# Binding along a strand of an Advenella DUF2195 protein

An exposed β-strand poses a chemical problem. Its backbone offers hydrogen bonds, but water already supplies partners for them, so a binder must also fit the oily, polar and charged side chains nearby. The target here, a DUF2195 domain-containing protein from Advenella, presented this problem to an 82-residue minibinder.

Target sequence: MKKSIICPIMLLALVHGQALAHNVSLNIHNTLSACVAIYIRDTSIHANMLLANTVFQLRKPIGECGCRSALVSYDSVTIVNTAPQVLQNGLIGISKSGNKTLALASEQALVTDRQIQLQFRCAPAL

Starting binder: MRIVARQRDSNRVEVSNLDTGESRTFTLQPSDSPDSRVEIESVEARELPGSGRVVVTVRVAYKDANGDLVRKDLSWFVPRSD

Predicted starting complex, target first:
Amino acid sequence: MKKSIICPIMLLALVHGQALAHNVSLNIHNTLSACVAIYIRDTSIHANMLLANTVFQLRKPIGECGCRSALVSYDSVTIVNTAPQVLQNGLIGISKSGNKTLALASEQALVTDRQIQLQFRCAPAL
Amino acid sequence: MRIVARQRDSNRVEVSNLDTGESRTFTLQPSDSPDSRVEIESVEARELPGSGRVVVTVRVAYKDANGDLVRKDLSWFVPRSD
């Protein structure tokens, strides 16, 4: 019995496409968009942690968006049955454009088959 | 560079850079047992060769949901200060 050559190619394309579709769905919620553009360049796994190489393009000082410092708070959040679960958070300094590696989750299993929202806002006042 | 790690609560570890005010707070998944807790075993800051970047590594230990002792490294790549 001969199998069509087209079937093997289609199977390779499906596997290749699934590998390119990424394992994590990310959405950015940036409350500071008038001051800084934020996007994810790529994600990676390090020591079973999910990381994001995140690009920050500063348009104007974040104080002009109501921040009291050059610190930005980020939260990595997943939604389980309409309830938010914070997977990771931190304070990052945004005084100039650049890249930062952000941790999104401390365990890869926490994000399997899940949607993550990355939220950015002014750091709390001290 | 002055790095401090502390436990924020039963399942969160915070690592702070006292010179910049930057921080990372890691959420872990310990067991629900009342005897379970996350322990901070060490904090290291190491300059990566050739790049000048610093990686901060916090080693923690806890029991996971299956009751197994887990040791885990939490990594923070500190951006260049230029």

All structures and binding effects described here came from computation, not experiment.

In the starting model, Ser23 and Thr25 on binder strand 3 paired backbone to backbone with target Leu91 and Asn89, while binder strand 6 reached target His46, Ala47 and Ser106. In each round, a script made replacements in the best design so far.

## Strand 3 and its surroundings

Round 1 combined E22Y and K72Y, and ranked far worse. Binder Glu22 had rested against target Ile92 and Gly93, hydrogen-bonded to the Gly93 backbone and formed a salt bridge with Lys100. The uncharged tyrosine found no lasting partner. Binder Lys72 had bonded to the backbone of target Ala47 and Ser106, whereas Tyr72 lay against Gln88 and Ala103 in a different binding arrangement.

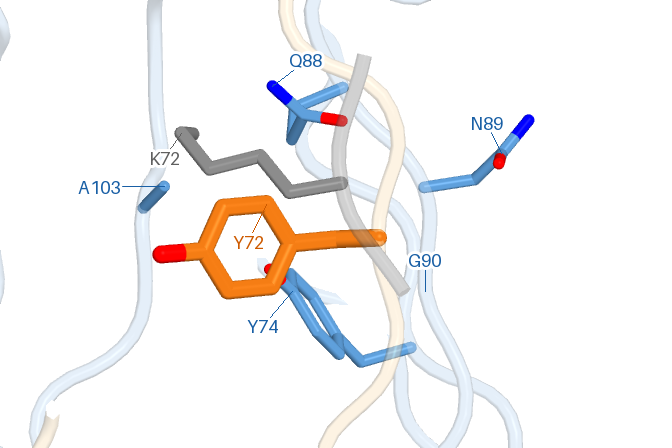
K72Y near target Gln88 and Ala103, with the old binder overlaid on the new pose, the old side chain gray, the new one orange and target residues blue. These views use one predicted model apiece and draw its polar contacts as dashes; only those that persist from model to model count as bonds in the text.

In round 2, E22Y, F26Q and Y62N gave a design predicted to bind far more weakly. Besides removing Glu22, they took away a ring that lay against target Met49 and Gln88 and a tyrosine that hydrogen-bonded to target Glu107. The binder could not be placed reliably, and any of these losses may have mattered.

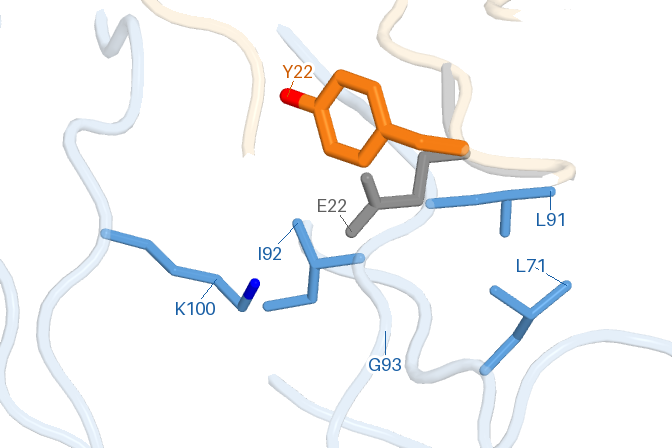
E22Y overlaid on the earlier pose, near target Ile92, Gly93 and Lys100.

Round 3 tried E22I, L74H and S75V, which were expected to hurt badly. Isoleucine cannot reproduce glutamate's polar bonds, while binder Leu74 and Ser75 had only grazed the area around target Met49. No trustworthy complex emerged to separate the effects.

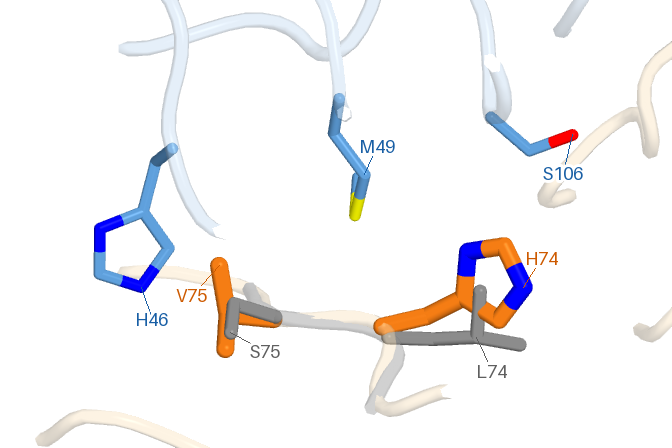
S75V and L74H overlaid on the earlier pose, near target His46, Met49 and Ser106.

L28F and R53D, in round 4, were far inferior by the score. Binder Leu28 had brushed target Ser106, and binder Arg53 had no consistent partner. Such sparse contacts did not explain the result, and the variant's placement was uncertain.

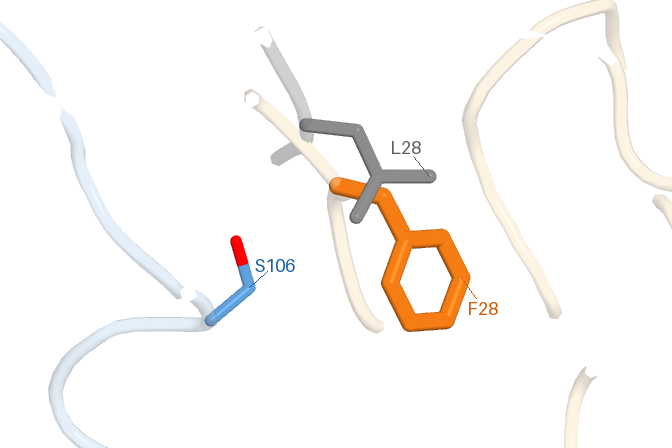
L28F overlaid on the earlier pose, beside target Ser106.

## Strand 6 and the periphery

Round 5 brought K72R, L74Q and S75A, a combination predicted to be very damaging. The binder sat differently: Arg72 lacked the lysine's bonds to target Ala47 and Ser106 and merely skimmed the region around Tyr74 and Asn89. Binder Gln74 and Ala75 made only glancing contacts.

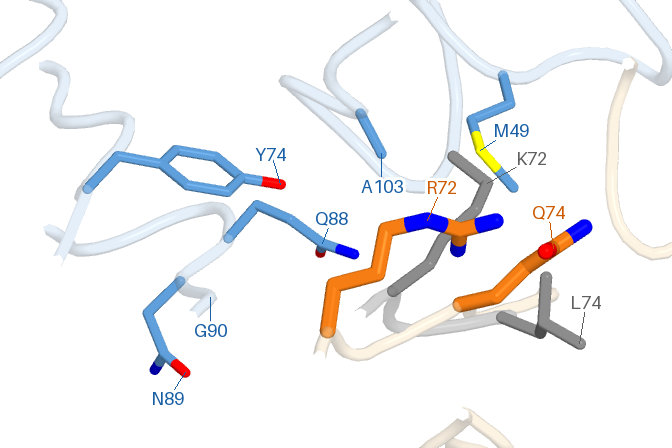
K72R and L74Q near target Met49, Tyr74 and Gln88, with the old binder overlaid on the new pose.

With D73L and S75A, round 6 ranked far worse. Both original binder residues had lightly touched target Met49 and its neighbors. Why removing their polar groups left no dependable binding arrangement was unclear.

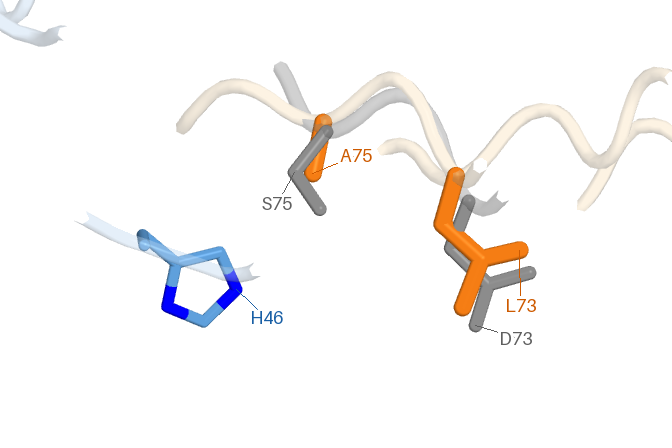
D73L and S75A overlaid on the earlier pose, near target His46.

Round 7 made L48I, V55L and D82N, and predicted binding was much weaker. None of these binder positions had held a stable target contact, yet the complex became uncertain. An effect on the binder's own fold was possible, but the interface offered no explanation.

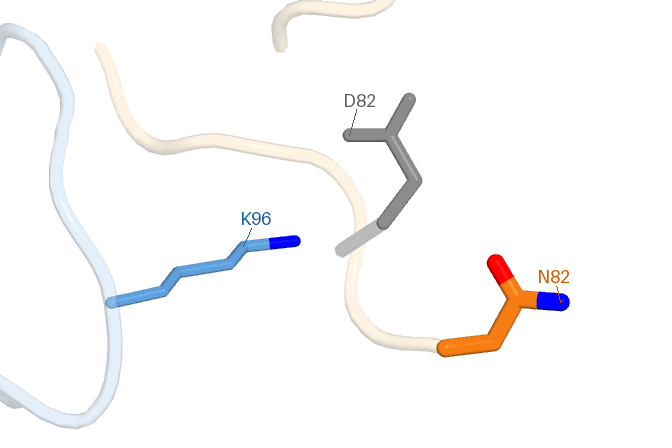
D82N overlaid on the earlier pose, near target Lys96.

## The paired strand and the loop beyond it

Round 8 introduced R24N, Q29P and K63R, and the design was predicted to bind more tightly. Binder Arg24 had leaned on target Tyr74 and bonded to the Leu91 backbone. The shorter Asn24 hydrogen-bonded to Tyr74 and Gln88, plausibly a good fit for an amide that can both donate and accept. Binder Pro29 settled against target Glu107, where glutamine had met Leu110, and binder Arg63 stayed out of steady contact.

Elsewhere, binder Arg53 gained a hydrogen bond to target Thr101, and binder Lys72 a salt bridge with target Glu107. No single replacement could be credited, and all three were carried forward.

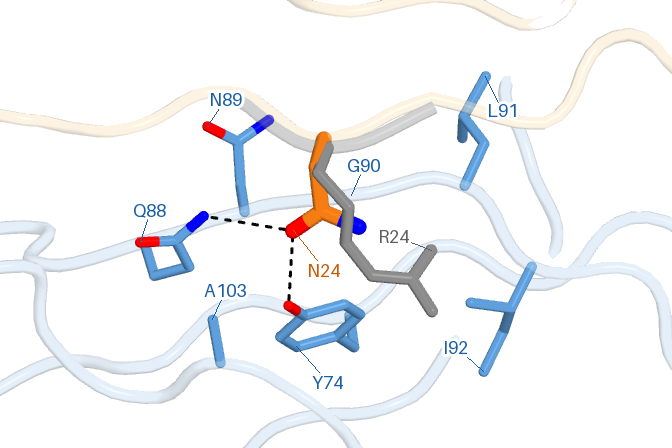
R24N among target Tyr74, Gln88 and Leu91.

Round 9 added P29R and D73H, and ranked far below this new best design so far. Binder Arg29 touched target Leu110 instead of Glu107, and binder His73 lost the aspartate's faint contact with target Met49. The new bond to target Thr101 also vanished, suggesting that the disturbance spread beyond the replaced residues.

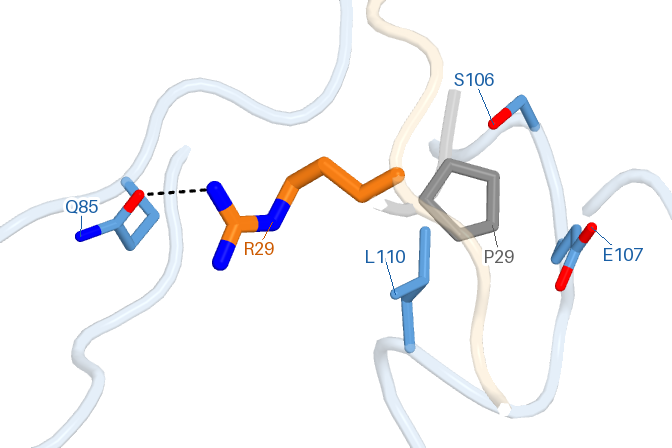
P29R near target Ser106, Glu107 and Leu110.

G21F, N24T and F26L followed in round 10 and were expected to hurt greatly. Binder Phe21 added bulk without closer contact, while Thr24 kept the bonds to target Tyr74 and Gln88. Binder Leu26 no longer reached target Met49, and binder Thr27 let go of target Val86 and Leu87. These losses may have outweighed a new bond to the target's Asn89 backbone and a restored salt bridge to its Lys100.

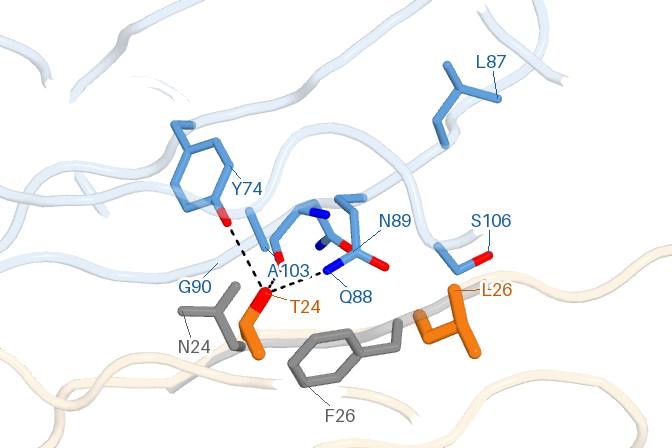
N24T and F26L near target Tyr74, Gln88 and Asn89.

In round 11, R12L, S23F and S75Y proved far inferior by the score. Binder Phe23 preserved the backbone pairing and covered target Asn89 through Leu91, while binder Tyr75 lay against target His46, Ala47 and Met49. Binder Phe77 lost target His46, and position 12 lost a slight touch on target Asn89. The contacts gave no clear cause for so large a drop.

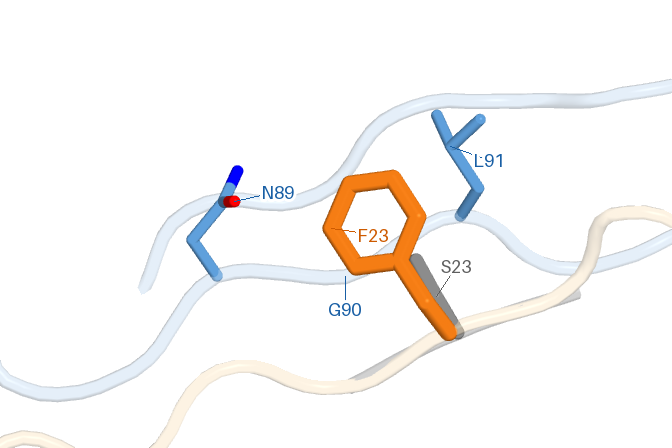
S23F beside target Asn89, Gly90 and Leu91.

Round 12, with E22V, L28V and D73E, was predicted to weaken binding sharply. Binder Val22 still met target Ile92, but its hydrocarbon side chain could not hydrogen-bond to Gly93. The other two positions remained marginal, and binder Thr27 again lost target Val86 and Leu87, so strand 3 appeared loosened at both ends.

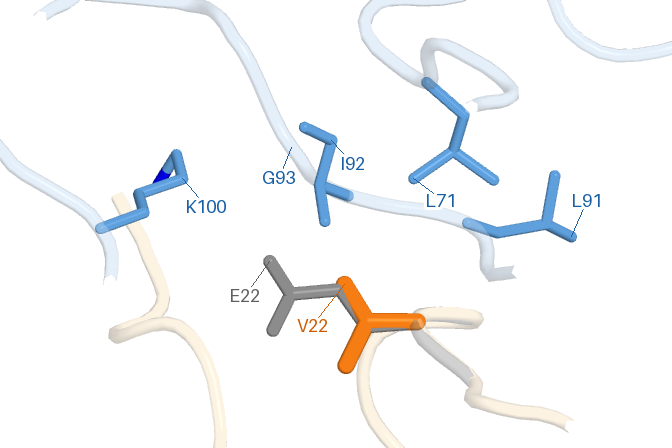
E22V near target Ile92, Gly93 and Lys100.

S23Y, N24I and P29Y made up round 13 and were predicted to be highly damaging. Isoleucine removed the binder amide that had bonded to target Tyr74 and Gln88, and the loop lost its rigid proline. With no reliable complex, both remained only possible causes.

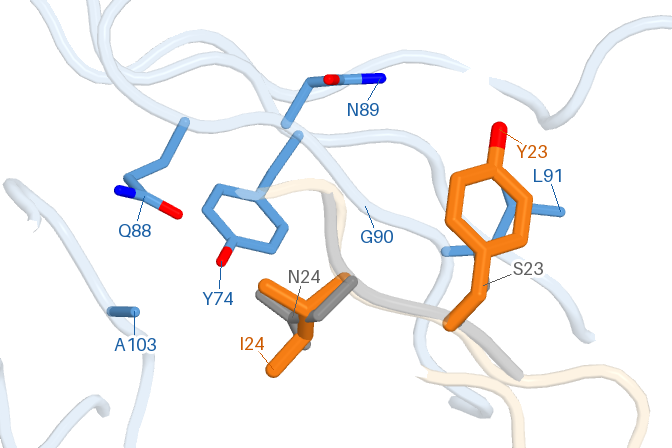
N24I and S23Y overlaid on the earlier pose, near target Tyr74, Gln88 and Leu91.

## The flanks of the interface

Round 14 paired L28F with D73E and ranked far worse. Binder Phe28 found no regular partner, and Glu73 just grazed target Ala47. Binder Thr27 lost target Val86 and Leu87, and binder Lys72 no longer nestled against target Ser106. Marginal residues may therefore have helped position their neighbors.

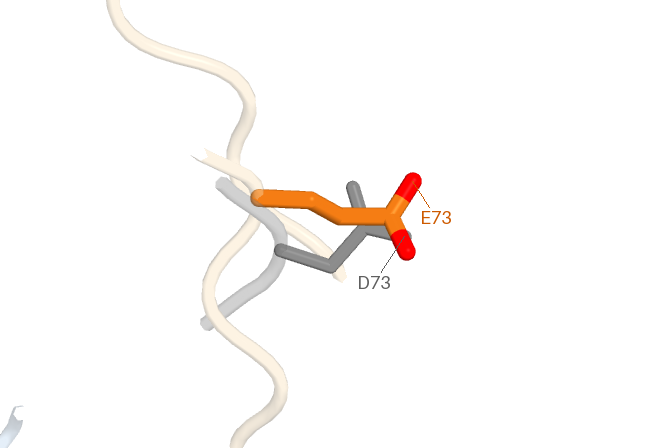
D73E, with no target residue close enough to be drawn.

For round 15, R12N, E22H and R53S gave much weaker predicted binding. Binder His22 kept the glutamate's contacts with target Ile92 and Gly93, but binder Ser53 lost the bond to target Thr101, and binder Asn12 had no steady contact. Shortening the arginines or altering the charges may have been responsible.

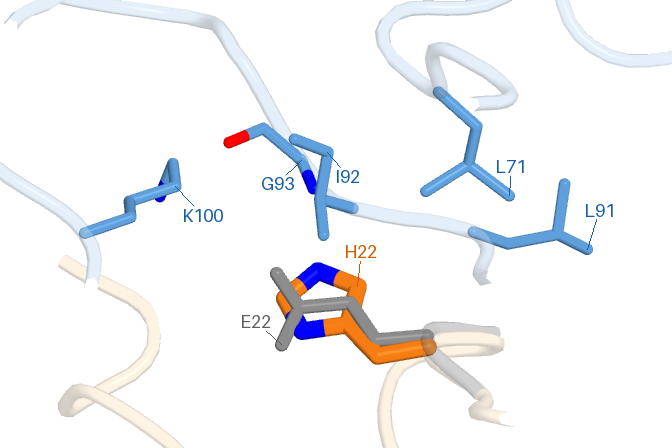
E22H near target Ile92, Gly93 and Lys100.

Round 16 combined K72R and S75L, which were predicted to be advantageous and were kept. Binder Arg72 retained the bonds to the backbone of target Ala47 and Ser106 and the salt bridge with Glu107. Where serine had hardly reached, binder Leu75 pressed against target His46, Ala47 and Met49. Binder Phe26 gained contact with target Ser106, although binder Thr27 lost its bond to that residue and binder Phe77 left target His46.

Burying more nonpolar surface plausibly helped, but neither replacement was tested alone. Arg72 had also appeared in round 5, and Tyr75 had reached the same patch in round 11, so shape and accompanying changes probably mattered.

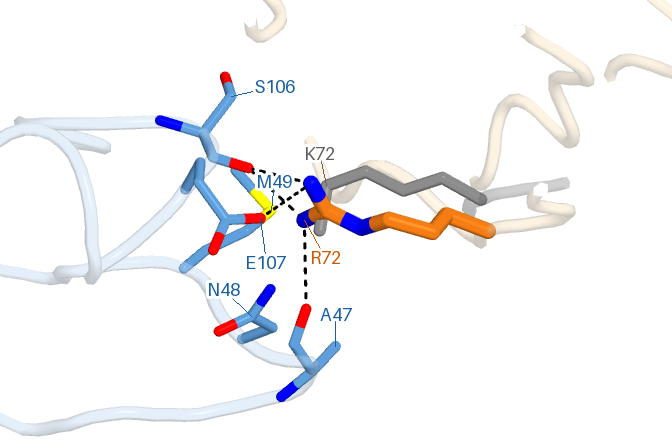
K72R near target Ala47, Ser106 and Glu107.

## What this target wants from a binder

The best design overall came from round 16. It carried R24N, Q29P, K63R, K72R and S75L, and ranked far better than the start.

Final binder: MRIVARQRDSNRVEVSNLDTGESNTFTLPPSDSPDSRVEIESVEARELPGSGRVVVTVRVAYRDANGDLVRRDLLWFVPRSD

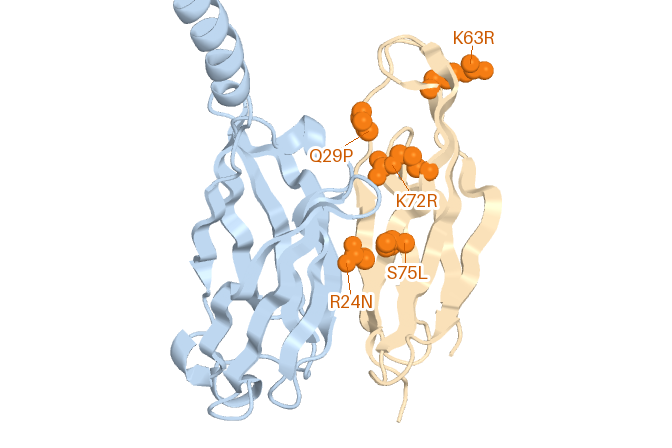
The final complex, with the target pale blue, the binder pale orange and side chains that differ from the start as orange spheres.

The final interface was modelled with confidence. At its center, the predictions favored backbone pairing from binder positions 23 and 25 to target Leu91 and Asn89. Along that strand, they favored glutamate at 22 bonding to target Gly93, a small polar side chain at 24 for target Tyr74 and Gln88, phenylalanine at 26 against target Met49, and threonine at 27 beside target Val86 and Leu87.

Around it, the preferred binder met target Glu107 with proline at 29 and a long, positively charged side chain at 72, and reached target Thr101 with Arg53. Its nonpolar Leu75 covered target His46, Ala47 and Met49, and its Phe77 lay against target Leu51 and Thr101.

The predictions argued against combinations that replaced binder Glu22, Phe26 or Arg53, put aromatic rings at 23, or disturbed the seemingly peripheral Leu28 and Asp73. Because every round changed several residues together, these preferences were firmer for the combinations than for any single position.